# Shaping a minibinder's interface with a DUF1795 protein

The target was a DUF1795 domain-containing protein from Enterobacterales.

Target sequence: MYHFNEGTIDLPDEWKDVTINVLSTSENDAGGLSFTISRDTPPWGMAFREFAEREITLLSTQLKNFSEIERVRDPLDNYESVSCEFSWSSTQGNIHQLMFFVSAAKNVLILNATMPALLSESQKALILSLLNTLVLRDK

Starting binder: HPETPAERRRRILGEAFRLAARDRPHRQALISILLQFLADSSRGSRAAVNGVVEDLASVPPEQADEYAALFRRRYDAN

Structure prediction before any mutation:
Amino acid sequence: MYHFNEGTIDLPDEWKDVTINVLSTSENDAGGLSFTISRDTPPWGMAFREFAEREITLLSTQLKNFSEIERVRDPLDNYESVSCEFSWSSTQGNIHQLMFFVSAAKNVLILNATMPALLSESQKALILSLLNTLVLRDK
Amino acid sequence: HPETPAERRRRILGEAFRLAARDRPHRQALISILLQFLADSSRGSRAAVNGVVEDLASVPPEQADEYAALFRRRYDAN
């Protein structure tokens, strides 16, 4: 049974959920924080932390002028997790991101906060406080 | 009713995210690139669209024409 926000559909098990949740402030908030939630399944036998390190390495080769600012082990109170703060150069200017990898029962949840400018300490504290309200159904 | 600029942006990004979902190894980089388009002011220009297309094409080169057609054609539609 597949569950989404509005309900359920009884889909065959071979269907893969490739949902990406995208949340942003209104378009009238030019400095607005954008937030995404995505999912990925590590290859069989790959540990959670090895997967997170591999994904950060991929980003470092894929994004122009990727610059890691900070990486934190277990930033969340209730879940095994890794965060990575980084910046990269878009053609429209520098983009700053705070990305969280969270170990879930059968997959990895990837939560990403994005700003067109450096995240302040108060913004990072707010993001952390919001993410510490996370409750996964399969934990 | 004519499509507003906000409605156009939402539609284009929805289509772009569906393309990004097909490329698991690049998905997080593609998400990062696509989100910069949301951060752009209401003065989104052809230059801004071209910049996003250039950034996207560098990550998934085999899909570059599909992204270019998506952004340019759909952004320019009346």

All structures and outcomes here were computed, and none was confirmed by experiment.

## Helix 2 and the loop before it

Trial 1 made the swaps P25L/R27L/L38I in the starting binder, which served as the first working design. Under this variant, interaction with the target was predicted to be strongly disfavoured. The backbone of binder P25, in the loop before helix 2, had hydrogen-bonded to target Q62. On the helix, R27 had bonded to the backbone of target R39, while L38 only grazed target V22 and S34. The variant could not be placed reliably on the target. Leucine offers neither proline's rigidity nor arginine's hydrogen-bond donors, so either loss may have mattered.

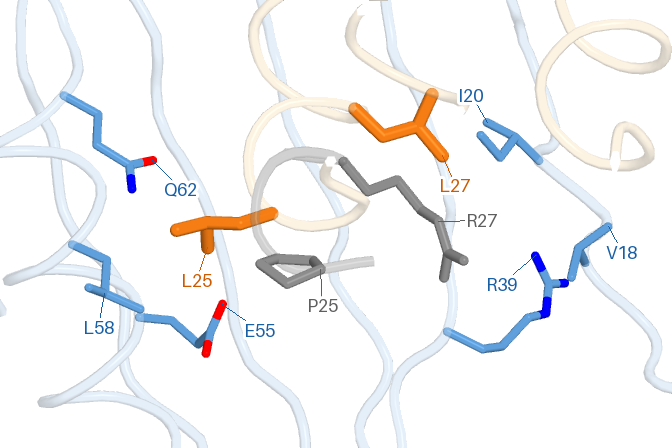
P25L and R27L near target R39, E55 and Q62, with old side chains in gray, new ones in orange and target residues in blue. Each close-up shows one of several predicted models, with close polar atoms joined by dashes; some don't hold up in repeat predictions, and the text doesn't count them.

Under R27F/Q28S, in trial 2, predicted binding was far worse. Binder Q28, early in helix 2, had served two purposes, hydrogen-bonding to target S38 and resting against target L59 and I110. Serine is probably too short to do both, and phenylalanine cannot reproduce the bond from binder R27 to the target backbone. With no dependable binding mode for the variant, these explanations remained inferences.

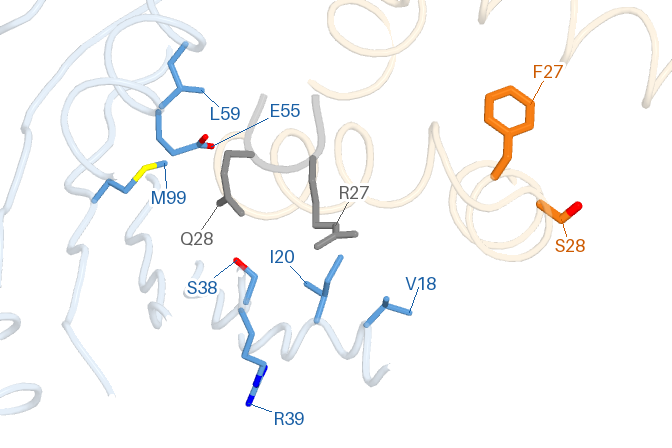
R27F/Q28S laid onto the earlier design's pose, near target S38, R39, L59 and M99.

When trial 3 introduced I33K/L35K into the working design, predicted binding declined sharply. In the middle of helix 2, binder I33 had lain against target L63 and W88, and binder L35 against target T36 and T114. No convincing complex emerged with the lysines, plausibly because burying a charge without a partner is costly.

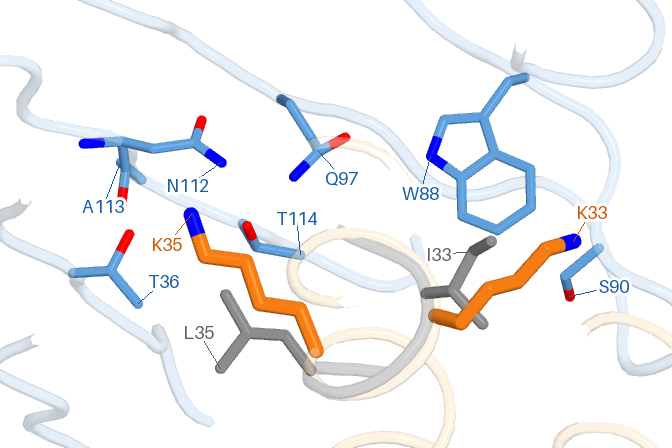
I33K/L35K laid onto the earlier design's pose, near target T36, W88, Q97 and T114.

## The two ends of helix 2

Trial 4 tested D40Q/S42P, and the takeaway was that predicted binding improved. At the far end of helix 2, binder residue 40 only brushed target Q92 before and after, and residue 42 in the following loop had no lasting contact in either form. Elsewhere, binder R27 gained a salt bridge with target D40, while binder I31 and L35 lost their packing against target T36 and T114, respectively. The local contacts did not explain the gain, although removing a charge or stiffening the loop may have helped. Both swaps were carried forward.

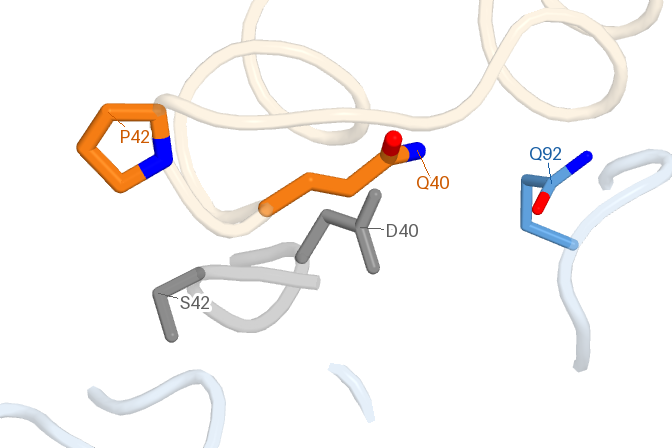
D40Q/S42P beside target Q92.

Trial 5, A21V/R24N/A29Q, gave what was probably a much worse binder, according to the prediction. Binder A21 in helix 1 had sat against target V18, and binder A29 in helix 2 against target Q62 and L63. In the loop between them, R24 had formed a salt bridge with target D40 and a hydrogen bond to the backbone of target T41, despite the like charge of target R54 nearby. The variant's placement was uncertain. Losing the salt bridge or crowding either alanine site could account for the result.

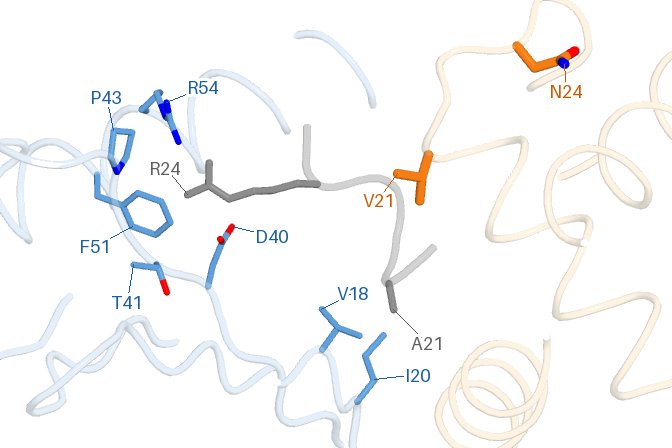
A21V and R24N laid onto the earlier design's pose, near target V18, D40, T41 and R54.

## The surface facing target V22, T36 and P116

Under the G14Q/L35S/N50D variant of trial 6, interaction with the target was predicted to be favoured. Binder positions 14 in helix 1 and 50 in helix 3 had no sustained contact before or after. Binder L35 had leaned on target T36, whereas the smaller serine only skimmed target S34, T36, Q97 and T114. Binder F17 and I31 now packed against target T36, and binder A21 against target I20, although binder S32 and V59 lost their packing against target W88 and Q62, respectively. A smaller residue over this polar patch may have let its neighbours settle closer, but no swap was isolated. All three entered the working design.

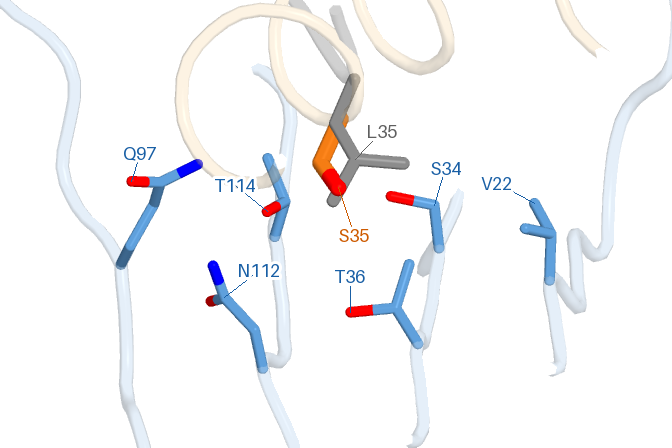
L35S among target S34, T36, Q97 and T114.

Under F17W/Q40D, in trial 7, modelled binding was far worse. In helix 1, binder F17 had covered target V22 and T36, while tryptophan covered I20 and V22. Binder Q40 had by now come to hydrogen-bond with the backbone of target P116. Aspartate, whose side chain has no donor, kept only the packing there. Binder S32 also lost a bond to target N112, and new contacts at binder positions 35, 36 and 38 did not compensate. The larger ring, the restored charge or both may have been responsible.

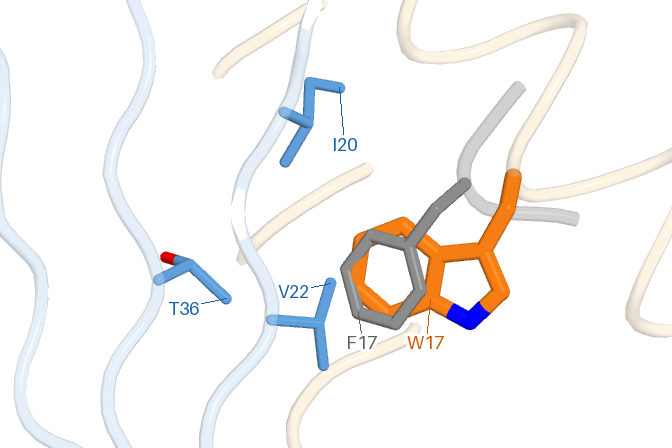
F17W against target I20, V22 and T36.

When S41N was introduced in trial 8, predicted binding held steady. Binder S41, in the loop after helix 2, had made only glancing contact with target D29, and asparagine found no regular partner. This position seemed to contribute little, and the working design kept serine.

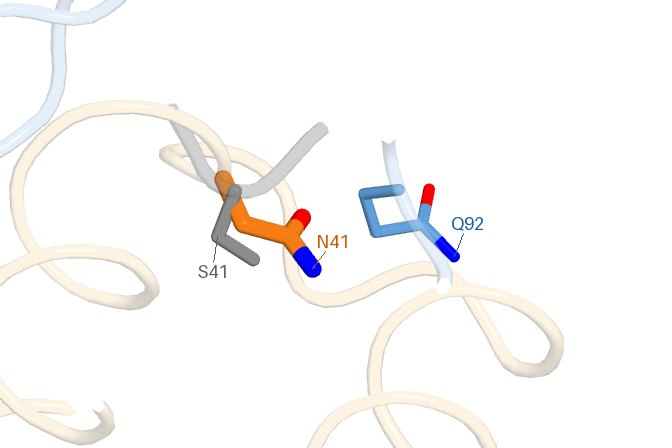
S41N with target Q92.

The takeaway for S35A, in trial 9, was that computed binding stayed about the same. Like serine, alanine lightly touched target S34, T36, Q97 and T114, suggesting that the hydroxyl was dispensable. Binder P42 gained packing against target N28, and binder Q40 lost its bond to the backbone of target P116. The swap was not adopted.

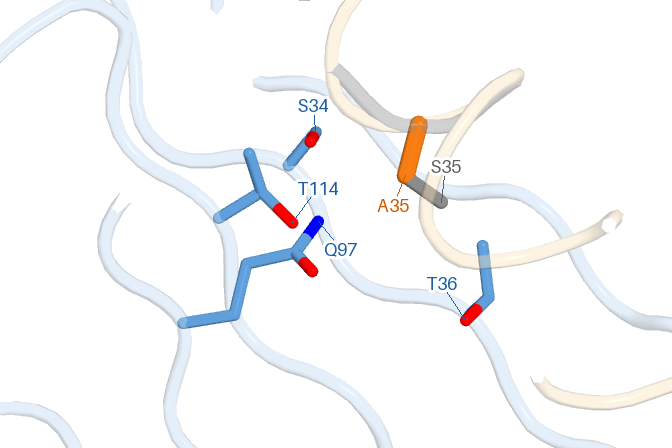
S35A among target S34, T36, Q97 and T114.

## Along the binding face of helix 2

Trial 10, R27K/S32W/A48H, was predicted to give a much poorer binder. Binder R27 had engaged both the backbone of target R39 and the charge of target D40. Binder S32 had hydrogen-bonded to target Q97 and N112, while A48 in helix 3 scarcely reached target Q92. No reliable arrangement was found for the variant. Tryptophan may have been too large for the serine's site, and lysine keeps arginine's charge without its bonding geometry, but the effects could not be separated.

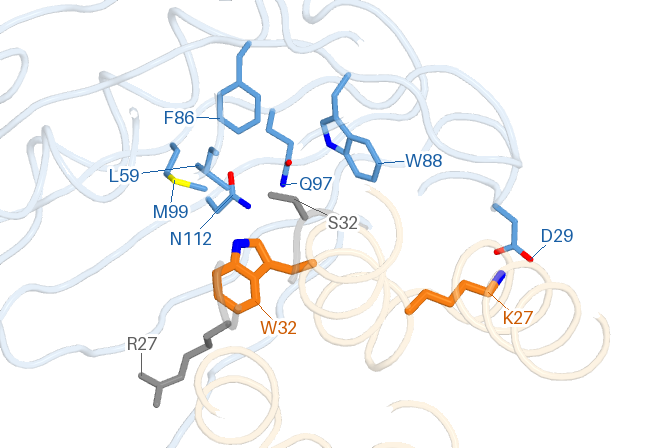
R27K and S32W, with target L59, F86, W88, Q97 and N112.

Under the Q28V/P42Y variant of trial 11, interaction was predicted to be disfavoured. Valine at binder position 28 kept contact with target L59 and exchanged I110 for M99, but gave up the hydrogen bond to target S38. In the loop, Y42 lay against target D29 and formed a backbone hydrogen bond with it, where proline had hardly touched. Binder A39 gained a backbone bond to target G32, while binder S32 lost a bond to target Q97. The gains at the edge apparently did not repay the polar contacts lost nearer the centre.

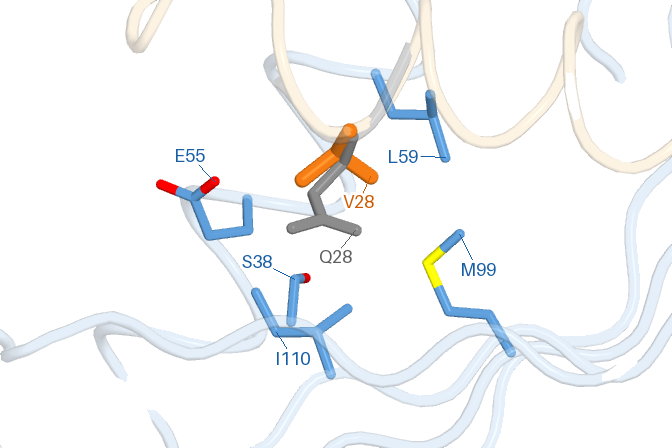
Q28V among target S38, L59, M99 and I110.

Under I33S/F37Y/Q40N, in trial 12, expected binding was far worse. Serine at binder position 33 still met target W88 but no longer covered L63. The shorter amide of binder N40 lost glutamine's hold on target P116 and found no steady replacement. Binder Y37 reached target Q92, as phenylalanine had not, and binder F17 gained target I20. Shortening the side chains at 33 and 40 plausibly outweighed these additions.

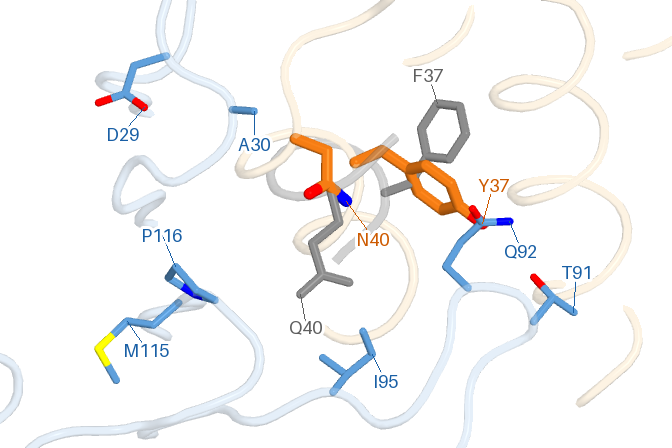
F37Y and Q40N near target Q92, I95 and P116.

When A21M/I33F/A39E was introduced in trial 13, predicted binding declined steeply. Each swap enlarged a binder side chain facing the target. A21 had rested on target I20, I33 on target L63 and W88, and A39 had lain just within reach of the target's A30–G32 loop, S34 and T114–P116. The variant had no trustworthy pose. Crowding was a reasonable explanation, perhaps compounded by burial of the glutamate's charge.

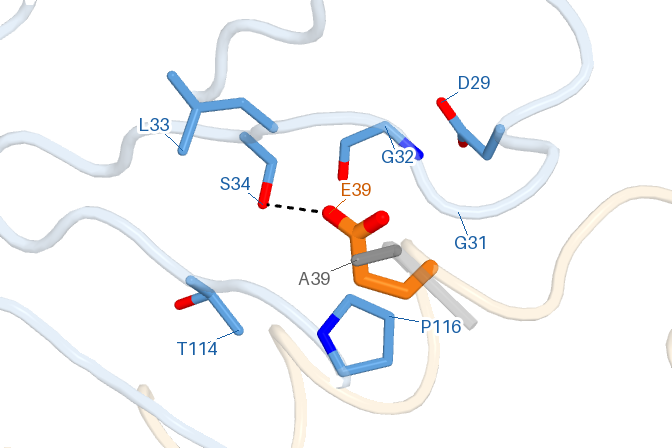
A39E near target G31, G32, S34, T114 and P116.

## Helix 3 and the patch around target S90

Trial 14, L56I, was probably a neutral change in predicted binding. Neither isomer made persistent target contact from this position in binder helix 3. Binder Q40 lost its hydrogen bond to the backbone of target P116, again without evident cost, which suggested that this bond mattered little. The working design kept leucine.

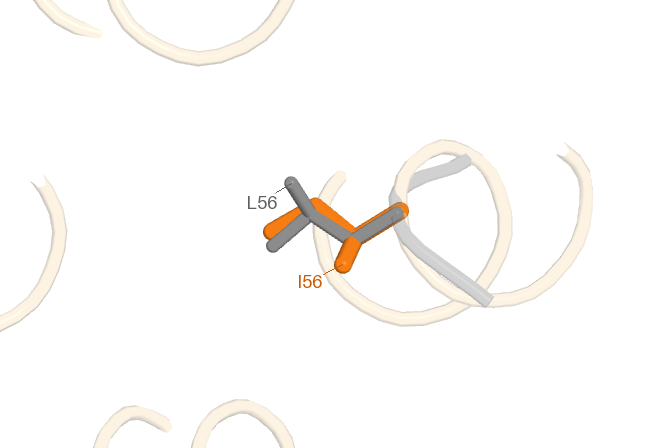
L56I, with no target residue close enough to be drawn.

Trial 15, Q36G, was predicted to give a better binder. In helix 2, Q36 had packed against target I95, whereas glycine only brushed target I95, Q97 and T114. One turn along, binder Q40 exchanged its bond to target P116 for one to target S90. Binder S35 gained packing against target T114, and binder F17 against target I20, although the bonds from binder S32 to target N112 and from binder G51 to target T91 disappeared. Glycine usually destabilizes a helix, but here removing the side chain may have made room for Q40 and allowed a closer fit. The swap was carried forward.

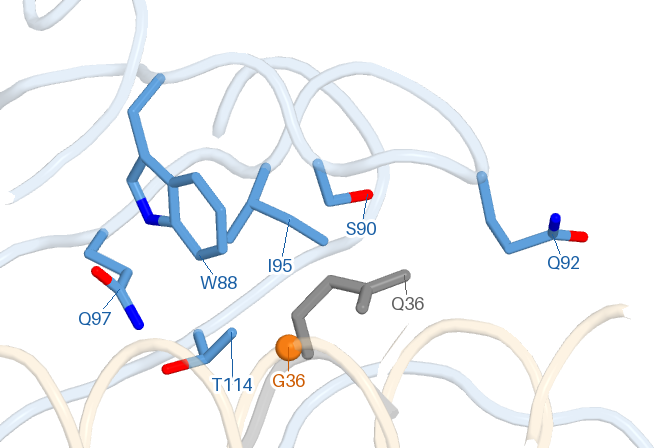
Q36G near target S90, I95, Q97 and T114.

## The contacts with target T36 and L63

Under the F17W/P42S/A47E variant of trial 16, interaction was predicted to be strongly disfavoured. Binder F17 had spanned target I20, V22 and T36, and tryptophan again failed to retain T36. Binder P42 had come to rest on target A30 and G31, whereas serine merely grazed target Q92, as did either residue at position 47 in helix 3. Binder G51 regained its bond to target T91, but binder Q40 lost one to the backbone of target G93. Both trials containing F17W fared badly, which cast suspicion on the larger ring, though it was never tested alone.

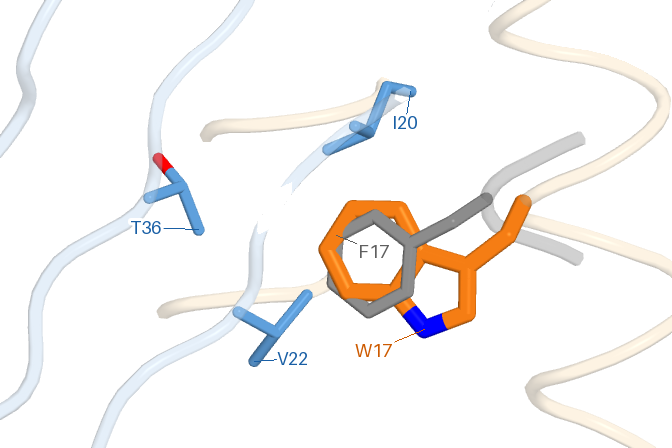
F17W beside target I20, V22 and T36.

Under A29S, in trial 17, predicted binding was far worse. The methyl group of binder A29 had nestled against target Q62 and L63. Serine instead hydrogen-bonded to target E55, and the binder shifted on the target. Binder R27 and Q40 lost their bonds to the backbones of target R39 and G93, respectively, and binder A39 lost its packing against target T114. A single added hydroxyl appeared to draw helix 2 toward a new partner at the expense of contacts at both ends.

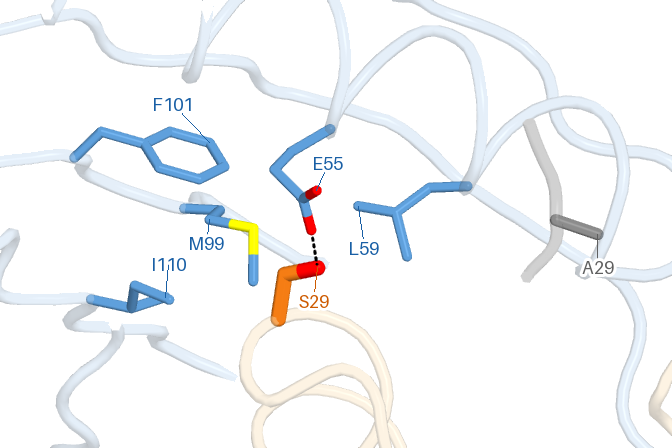
A29S, with the old binder laid onto the new pose, near target E55, L59, M99 and I110.

## The interface as a whole

The best design overall came from trial 15. It carried G14Q/L35S/Q36G/D40Q/S42P/N50D, had a confidently modelled interface and was predicted to bind far better than the starting binder.

Final binder: HPETPAERRRRILQEAFRLAARDRPHRQALISILSGFLAQSPRGSRAAVDGVVEDLASVPPEQADEYAALFRRRYDAN

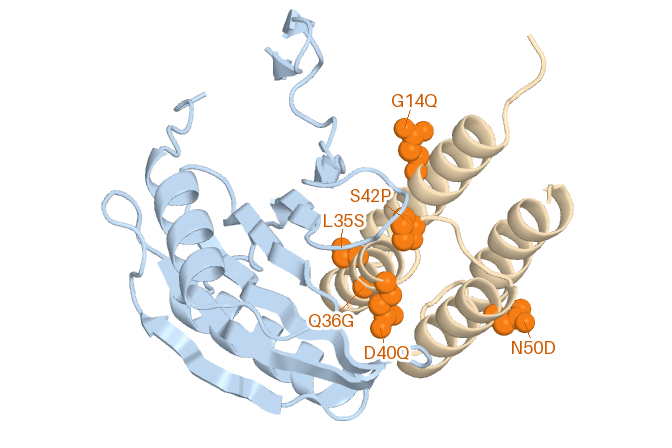
The final complex, with the target in pale blue, the binder in pale orange and the side chains that differ from the start as orange spheres.

The predictions favoured a binder whose helix 2 lay close against the target, held by polar side chains at both ends. At one end, binder R24 and R27 paired with target D40 and bonded to the adjoining backbone, while binder Q28 reached target S38 and packed against L59 and I110. At the other, the long neutral amide of binder Q40 bonded to target S90 and the backbone of Q92 and G93. Nearby, binder P42 rested on target A30 and G31. Binder R43 paired with target D29 and binder D55 bonded to target T91, though neither was varied.

Between these anchors, the predictions favoured nonpolar side chains of matching size: binder F17, A21 and I31 over the strand surface around target I20 and T36, and binder A29 and I33 against target L63 and its neighbours. They also favoured small residues along the rest of the helix face, with serine at binder position 32, serine or alanine at 35, glycine at 36 and alanine at 39.

The clearest thing to avoid was a hydroxyl at binder position 29. Judging from combined swaps, the predictions also disfavoured added charge or bulk along the middle of helix 2, tryptophan at 17, and replacement of the anchoring arginines and glutamines. New contacts did not rescue variants that gave up these features.